What is the target? It is a PPOX class F420-dependent enzyme from Mycolicibacterium bacteremicum, and the sequence shown may be one domain of it.

Target sequence: MALTFADVAKADYVLLTTFTKDGRPKPTAVWAVPEGDRLLVLTQASAWKVKRIRNTPRVTVAVCDRRGNPKSEAVDAVAAILDQDALRRTYEGIGRRYGLFGKVFNLFSKLRGGMKNNLALELRAAG

What binds it? The binder is a 65-residue minibinder: two helices joined by a loop, with a short tail after helix 2.

Starting binder sequence: DEEEENEENRRPLLRLLRRVTRIQLRRARAASGGSGEATERALARIRDEAEFLRSYANSFFNPKQ

The predicted pose of the binder on its target:
């Protein structure tokens, strides 16, 4: 049975691959927060992955280990940029899902202007 | 430039994470009195969580990712 987006969404660690305009893959390990049939991902607004998603919203997701090494085949997905309410929910989900270290990251990020400098991405199955 | 600004943000977070990790490892050893399997499982969990946060922070503060 082929791996699905839902299967990847259950994993602790997700490898998000975005693509440059000329199709080159750029994988990054992300904390992903499940919400219904989508994943929420926190990123800096200035990150190149955000620019890539604006240009090419088709992405892939895979299961990865703690160091970002892929553990599964890539599954097609579609990414979108969300609003500030979604950003708040994403921070809350990270704190629930990733324990003390998630809470430490959230506090540090917020103290460094994270609510103004960050945004949430939505990932959904491509089909 | 933007890479220098992200490094200035990433570096203090990684320092904080290393300090928090050391404190948690020390407390876990002290609380168990150094007992075998339960102590090692607790230490392993702390290390695993810290390693993932390090990977995530590196990705998060790398603007070219």
């Amino acid at each position: 049975m082929a791996l699905t987006f839902a299967d990847v969404a259950k994993a602790d660690y997700v490898l998000l691959t975005t693509f440059t305009k000329d199709g080159r893959p750029k994988p990054t390990a992300v904390w992903a927060v499940p919400e219904g049939d989508r994943l929420l991902v926190l990123t800096q607004a200035s990150a190149w992955k955000v620019k890539r998603i604006r240009n090419t919203p088709r992405v892939t997701v895979a299961v990865c280990d703690r160091r970002g090494n892929p553990k599964s085949e890539a599954v097609d997905a579609v990414a979108a940029i969300l609003d500030q309410d979604a950003l708040r929910r994403t921070y809350e989900g990270i704190g629930r899902r990733y324990g003390l270290f998630g809470k430490v990251f959230n506090l540090f990020s917020k103290l460094r202007g994270g609510m103004k400098n960050n945004l949430a991405l939505e990932l959904r199955a491509a089909g | 430039d933007e890479e220098e600004e992200n490094e200035e943000n990433r570096r203090p977070l990684l320092r904080l994470l290393r300090r928090v990790t050391r404190i948690q490892l020390r407390r876990a050893r002290a609380a168990s009195g150094g007992s075998g399997e339960a102590t090692e499982r607790a230490l392993a969990r702390i290390r695993d969580e810290a390693e993932f946060l390090r990977s995530y922070a590196n990705s998060f503060f790398n603007p070219k990712q």

What does the site look like? Its center is greasy and aromatic, with the target's Phe101, Val104, Phe105 and Phe108 on a helix and Trp31 and Tyr13 close by. Around this lie polar residues (Thr28, Gln44, Ser46) and positively charged ones (Lys49, Arg52, Arg66, Arg67, Arg112). Helix 1 of the binder runs along the greasy helix, helix 2 packs beside it and reaches Trp31 and Arg66, and the tail lies near Trp48.

How sure is any of this? The structures and the outcomes are both computed by a model; they are plausible, but no experiment has checked them.

## Design 1: position 8

What happens with leucine in place of Glu8? This helix 1 residue sits at the interface's edge, only just reaching the target's Arg112.

Result: Predicted affinity is essentially unchanged, so the baseline stays as it is. Leu8 is just as marginal near Arg112. Glutamate's charge probably counts for little with so slight a contact.

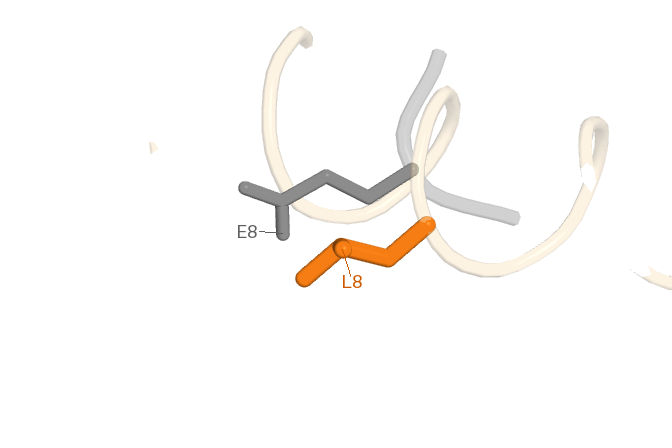
Leucine in place of the binder's Glu8, with the old side chain gray and the new one orange; target residues are blue in these close-ups, but none is near enough to be drawn here. These views use one predicted model apiece and draw its polar contacts as dashes; the discussion ignores those that don't recur across predictions.

## Design 2: position 2

Does a shorter acid serve as well, with aspartate in place of Glu2? At the start of helix 1, Glu2 hydrogen-bonds to the target's Ser46.

Result: Predicted binding is about as strong as before, and the mutation is not carried forward. Asp2 has no steady contact with the target, perhaps because its side chain is shorter. The lost hydrogen bond seems to be worth little.

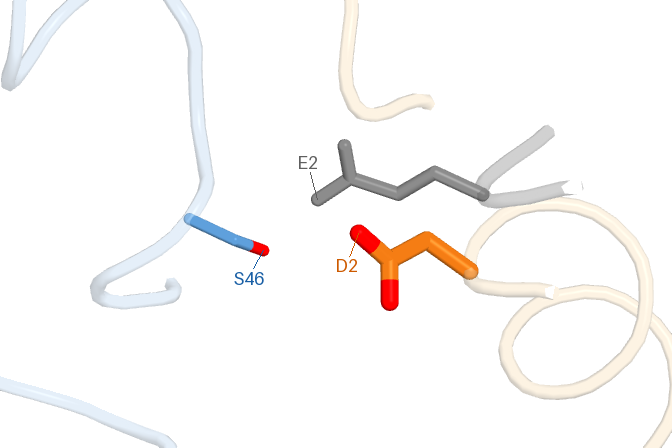
Aspartate in place of the binder's Glu2, near the target's Ser46.

## Design 3: positions 48, 52, 59 and 61

Can helix 2 take four mutations at once: methionine in place of Asp48, methionine in place of Phe52, aspartate in place of Ser59 and isoleucine in place of Phe61? Asp48 forms a salt bridge with the target's Arg66. Phe52 packs against Tyr13, Trp31 and Arg66, Ser59 hydrogen-bonds to the backbone of Ala29, and Phe61 lightly touches Gln44 and Phe105.

Result: Predicted binding is weaker, and the baseline is kept. The model gives no reliable placement for the new side chains, so contacts cannot explain the drop. Losing Asp48's negative charge opposite Arg66 may contribute, but the four effects cannot be separated.

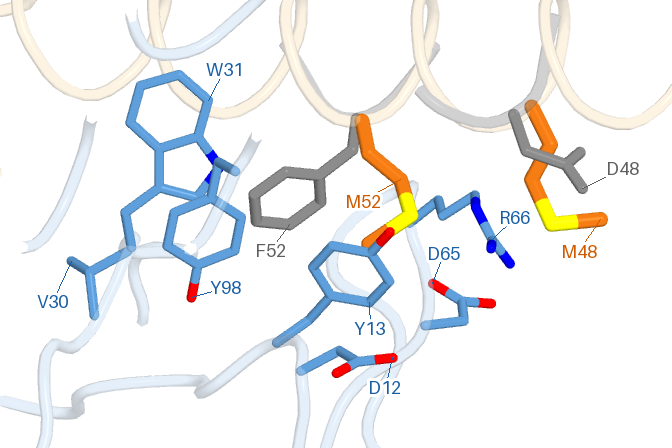
Methionine in place of the binder's Phe52 and Asp48, laid onto the earlier design's pose, near the target's Tyr13, Trp31, Asp65 and Arg66.

## Design 4: position 13

Is methionine in place of Leu13 a fair swap? Leu13, in helix 1, packs against the target's Phe105 and Phe108.

Result: There is no clear change in predicted affinity, and Leu13 remains in the baseline. Met13 rests on the same two phenylalanines. Both side chains are nonpolar and similar in size, which probably explains the tie.

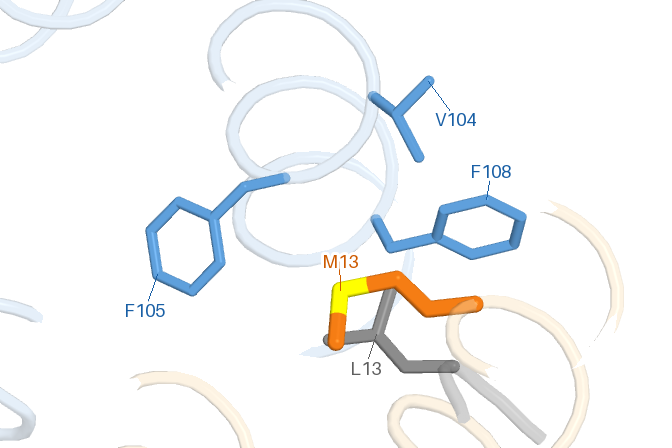
Methionine in place of the binder's Leu13, beside the target's Val104, Phe105 and Phe108.

## Design 5: positions 50 and 60

What if helix 2 carries methionine in place of Ala50 and isoleucine in place of Phe60? Ala50 packs on the target's Phe101. Phe60 covers a wider patch: Leu42, Thr43, Gln44, Phe105 and Asn118.

Result: Predicted affinity decreases, so neither mutation is kept. Neither new side chain is placed with confidence. The loss of Phe60's aromatic ring is a likely contributor, though the larger residue at position 50 could also be to blame.

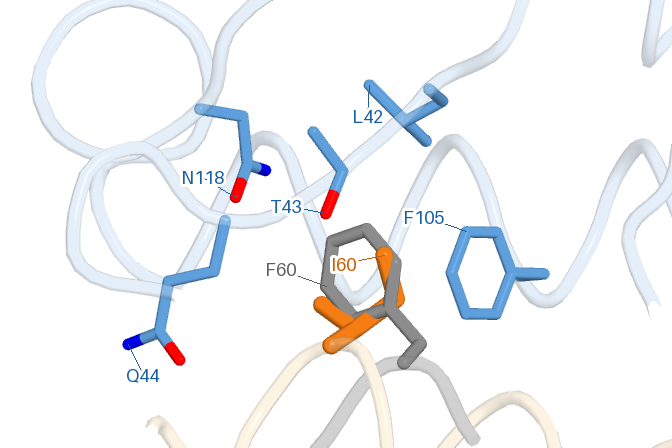
Isoleucine in place of the binder's Phe60, near the target's Leu42, Thr43, Gln44, Phe105 and Asn118.

## Design 6: position 17

Can a polar ring work here, with histidine in place of Leu17? Leu17 lies mid-helix 1 and packs on the target's Phe101.

Result: Predicted binding holds level, and the baseline does not move. His17 has no dependable modelled position, so the contacts do not say why the change is tolerated.

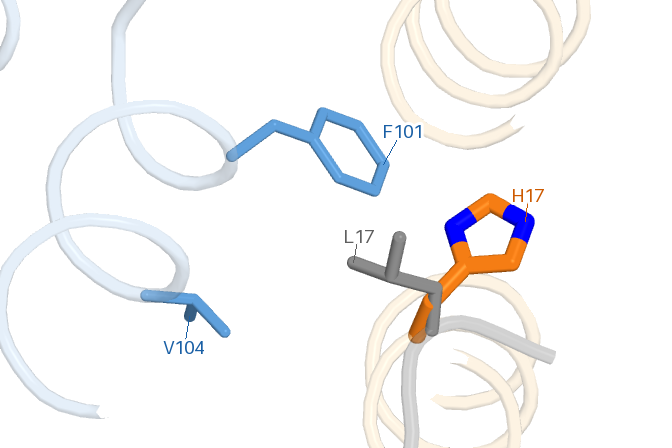
Histidine in place of the binder's Leu17, near the target's Phe101 and Val104.

## Design 7: position 55

How much does a single hydrogen bond matter? Alanine in place of Ser55 tests this in helix 2, where the serine side chain bonds to the backbone of the target's Arg66.

Result: Predicted affinity stays about the same, and Ser55 is retained. Ala55 cannot make the bond and has no steady contact of its own, so the bond probably adds little overall.

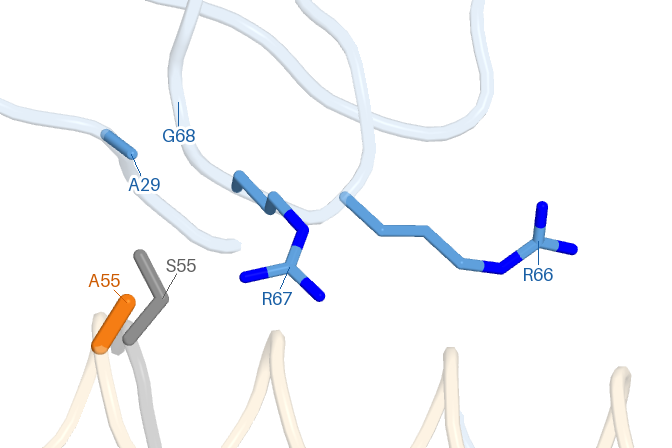
Alanine in place of the binder's Ser55, near the target's Ala29, Arg66, Arg67 and Gly68.

## Design 8: position 56

What does removing a hydroxyl do, with phenylalanine in place of Tyr56? This helix 2 residue packs against the target's Val30, Trp31 and Phe105 and hydrogen-bonds to the backbone of Leu42.

Result: Predicted binding is stronger, and this design becomes the baseline. Phe56 still packs on Trp31 and Phe105 but gives up the hydrogen bond. A fully nonpolar ring probably suits these aromatic neighbors better.

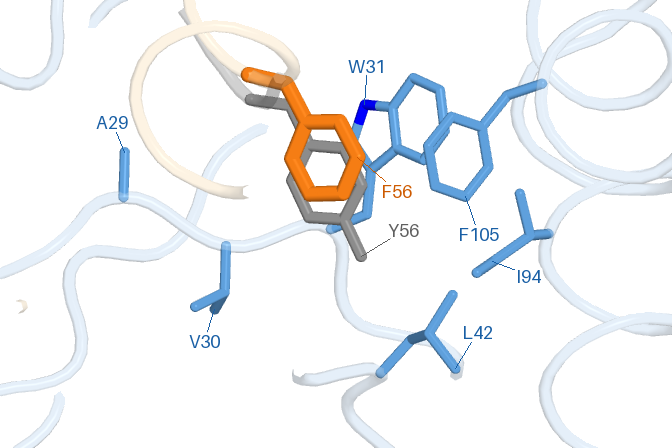
Phenylalanine in place of the binder's Tyr56, near the target's Trp31, Leu42 and Phe105.

## Design 9: position 52

Can a small polar residue replace a large aromatic one, with serine in place of Phe52? Phe52 packs against the target's Tyr13, Trp31 and Arg66 from helix 2.

Result: Predicted affinity increases by a large margin, and the mutation joins the baseline. Ser52 hydrogen-bonds to both Tyr13 and Trp31. Elsewhere, Phe60 gains a hydrogen bond from its backbone to Gln44. Serine probably suits the polar groups that these two target aromatics carry.

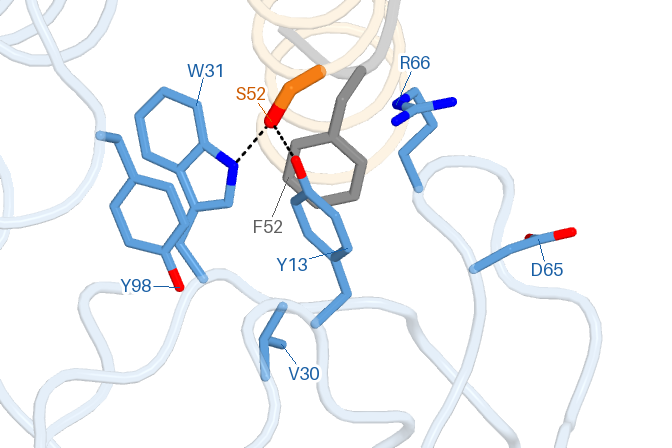
Serine in place of the binder's Phe52, near the target's Tyr13, Trp31 and Arg66.

## Design 10: position 60

Will a flexible nonpolar chain do the work of a ring, with methionine in place of Phe60? Near the end of helix 2, Phe60 packs on the target's Leu42, Thr43, Gln44 and Phe105, and its backbone hydrogen-bonds to Gln44.

Result: Predicted binding is much weaker, and Phe60 stays. Met60 touches the same four residues, but the backbone bond to Gln44 is gone. As the neighbors are unchanged, the missing aromatic ring is a likely part of the cause.

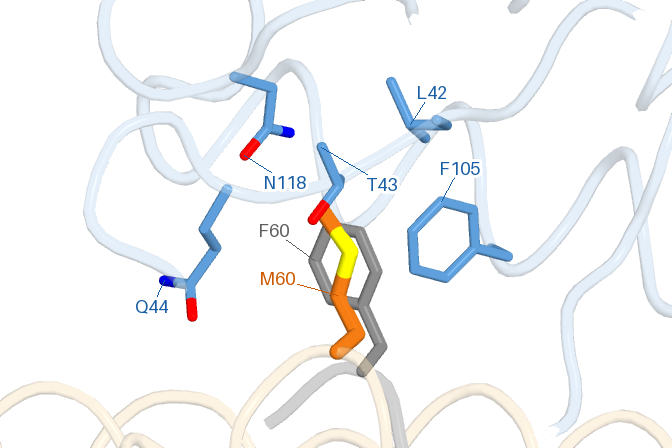
Methionine in place of the binder's Phe60, near the target's Leu42, Thr43, Gln44 and Phe105.

## Design 11: positions 2 and 9

Does helix 1 gain from larger aromatics, with tryptophan in place of Glu2 and tyrosine in place of Asn9? In this baseline Glu2 only grazes the target's Ser46 and Trp48, while Asn9 hydrogen-bonds to Arg112.

Result: Predicted affinity decreases sharply, so both mutations are dropped. Trp2 still only grazes Ser46, and Tyr9 packs on Arg112 without the hydrogen bond. Losing that polar contact may hurt, but the pair cannot be untangled.

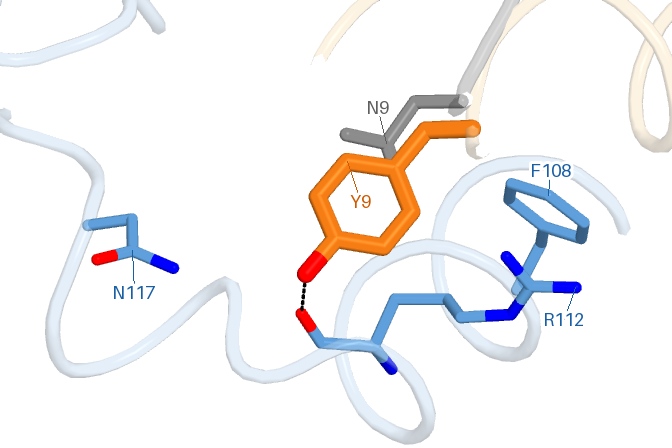
Tyrosine in place of the binder's Asn9, near the target's Phe108, Arg112 and Asn117.

## Design 12: positions 61 and 65

What follows from tyrosine in place of Phe61 and asparagine in place of Gln65? Phe61, late in helix 2, barely reaches the target's Gln44. Gln65, in the tail, packs on and hydrogen-bonds to Thr28, and pairs backbone to backbone with Lys49.

Result: Predicted binding is stronger, and both mutations enter the baseline. Tyr61 now packs on Gln44. Asn65 keeps its contacts with Thr28, while its backbone pairs with Trp48 instead. Tyrosine's added polarity may suit Gln44, though this design cannot credit either mutation alone.

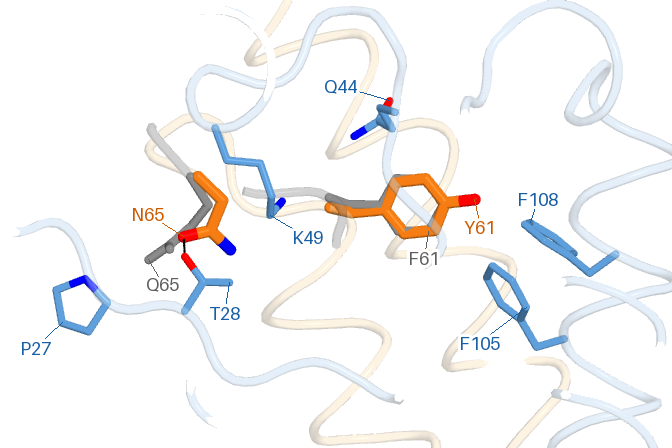
Asparagine in place of the binder's Gln65 and tyrosine in place of Phe61, near the target's Thr28, Gln44, Lys49 and Phe108.

## Design 13: positions 17, 49, 59 and 64

Does more greasy surface help, with phenylalanine in place of Leu17, methionine in place of Glu49, glycine in place of Ser59 and alanine in place of Lys64? Leu17 and Glu49 both pack on the target's Phe101. Ser59 hydrogen-bonds to the backbone of Ala29, and Lys64 lies loosely by Trp48 and Arg52.

Result: Predicted affinity falls a long way, and the baseline stands. Phe17 reaches both Phe101 and Phe105, and Met49 stays on Phe101, but Gly59 has little contact. Ser52 also loses its hydrogen bonds to Tyr13 and Trp31. Extra nonpolar contact probably does not repay those polar losses, although no single mutation can be blamed.

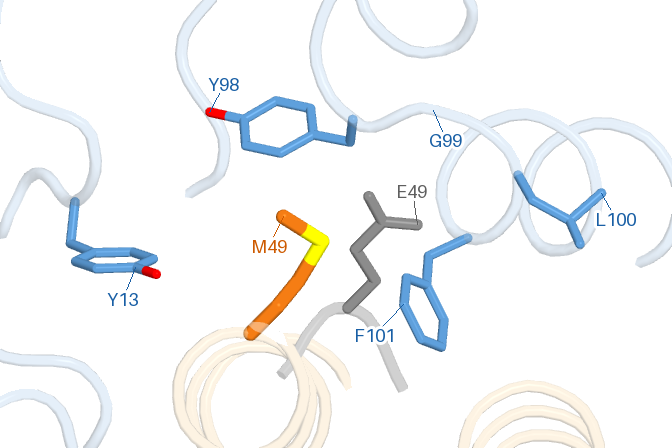
Methionine in place of the binder's Glu49, near the target's Tyr13, Tyr98, Leu100 and Phe101.

## Design 14: positions 59 and 65

Are longer polar side chains any better, with asparagine in place of Ser59 and glutamine in place of Asn65? Ser59 hydrogen-bonds to the backbone of the target's Ala29. Asn65 contacts Thr28 and pairs with the backbone of Trp48.

Result: Predicted binding shows no real difference, and the baseline is unchanged. Asn59 loses the hydrogen bond and only skims Thr28 and Ala29. Gln65 keeps its contacts and adds backbone pairing with Lys49, which may offset that loss.

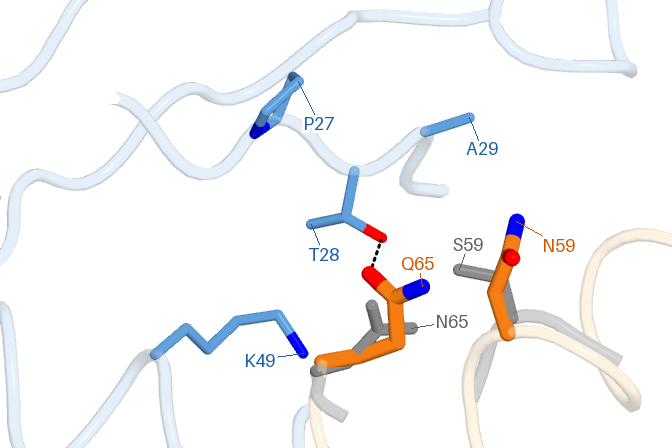
Glutamine in place of the binder's Asn65 and asparagine in place of Ser59, near the target's Thr28, Ala29 and Lys49.

## Design 15: positions 12, 17, 51 and 63

What do four scattered mutations do together: alanine in place of Pro12, threonine in place of Leu17, asparagine in place of Glu51 and leucine in place of Pro63? Pro12 packs on the target's Phe108, Leu17 on Phe101 and Glu51 on Arg66. Pro63, in the tail, is only loosely near Trp48.

Result: Predicted affinity increases, and all four mutations are carried forward. The three helix residues keep their neighbors. Leu63 packs on Ser46 and pairs backbone to backbone with Trp48. This firmer tail contact may help, but the gain belongs to the set.

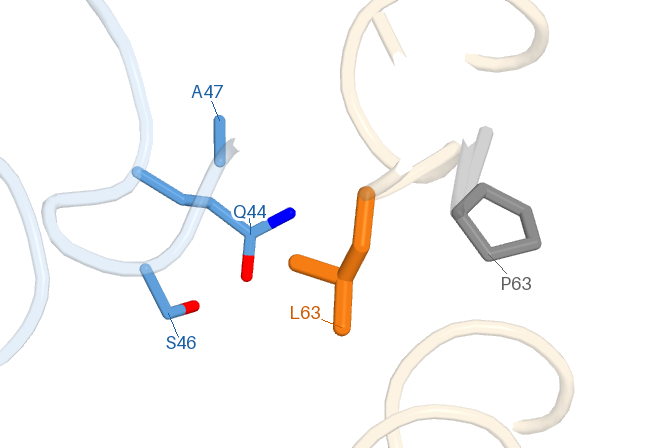
Leucine in place of the binder's Pro63, near the target's Gln44, Ser46 and Ala47.

## Design 16: positions 6 and 61

Can leucine replace two polar residues, in place of Asn6 and in place of Tyr61? Asn6, in helix 1, hydrogen-bonds to the target's Gln44, and Tyr61 packs on Phe108.

Result: Predicted binding is far weaker, and neither leucine is kept. Leu6 packs on Gln44 without a hydrogen bond, and Leu61 barely meets Gln44 and Met115. Losing a polar partner for Gln44 and an aromatic one for Phe108 probably hurts, in unknown shares.

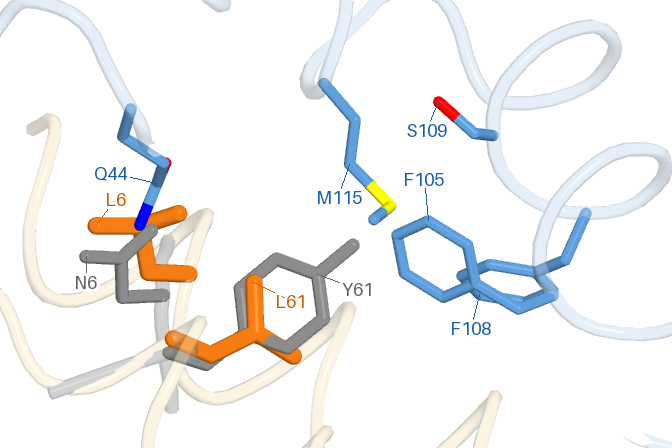
Leucine in place of the binder's Tyr61 and Asn6, near the target's Gln44, Phe105, Phe108 and Met115.

## Design 17: position 65

Is a smaller polar residue enough in the tail, with serine in place of Asn65? Asn65 packs on the target's Thr28, and its backbone pairs with Trp48 and Lys49.

Result: Predicted affinity neither rises nor falls noticeably, so Asn65 remains. Ser65 hydrogen-bonds to Lys49, and its backbone bonds to Arg52. These new polar contacts may make up for the old ones.

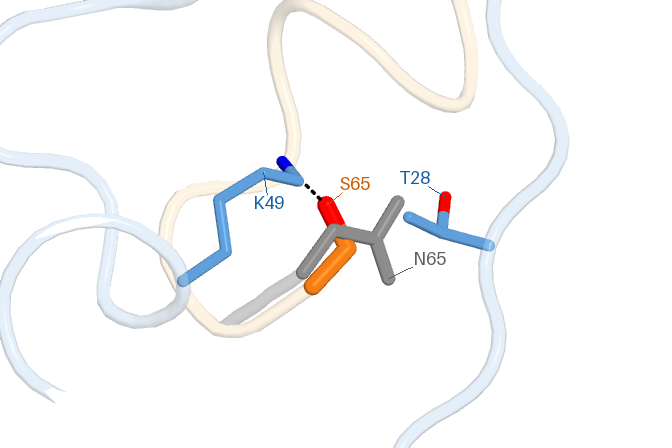
Serine in place of the binder's Asn65, near the target's Thr28 and Lys49.

## The best design

Which design is predicted to bind best? It is Design 15, with a predicted affinity far above the start. It combines the mutations at positions 56, 52, 61 and 65 with the four at 12, 17, 51 and 63.

Best binder sequence: DEEEENEENRRALLRLTRRVTRIQLRRARAASGGSGEATERALARIRDEANSLRSFANSFYNLKN

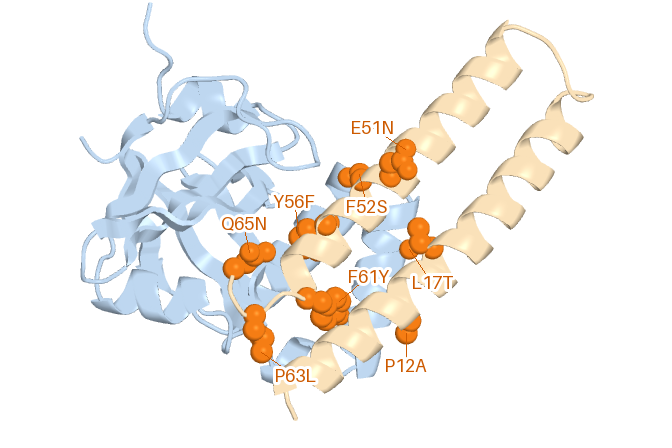
The whole final complex, with the target pale blue, the binder pale orange and the side chains that differ from the start shown as orange spheres.

## What this target wants

Which positions carry the interface? The predictions point most clearly to helix 2. Position 60 favors phenylalanine: methionine alone is much worse, and isoleucine is worse alongside another mutation. Position 56 favors phenylalanine over tyrosine beside Trp31 and Phe105. Position 52 favors small, polar serine, within hydrogen-bonding reach of Tyr13 and Trp31.

What is less certain? Tyrosine at 61, asparagine at 6 and 9, and leucine at 63 all look favorable, but each is tested only alongside other mutations.

Where is there freedom? Position 13 accepts leucine or methionine, and position 65 accepts several polar residues. Position 17 tolerates histidine, and threonine appears there in the best design. Single changes at 2, 8 and 55 make little difference.

What should a designer avoid? The predictions disfavor replacing Phe60 with a nonaromatic residue. They also advise caution about trading polar contacts with Gln44, Arg112, Tyr13 or Trp31 for greasy bulk, though most of that evidence comes from combined mutations.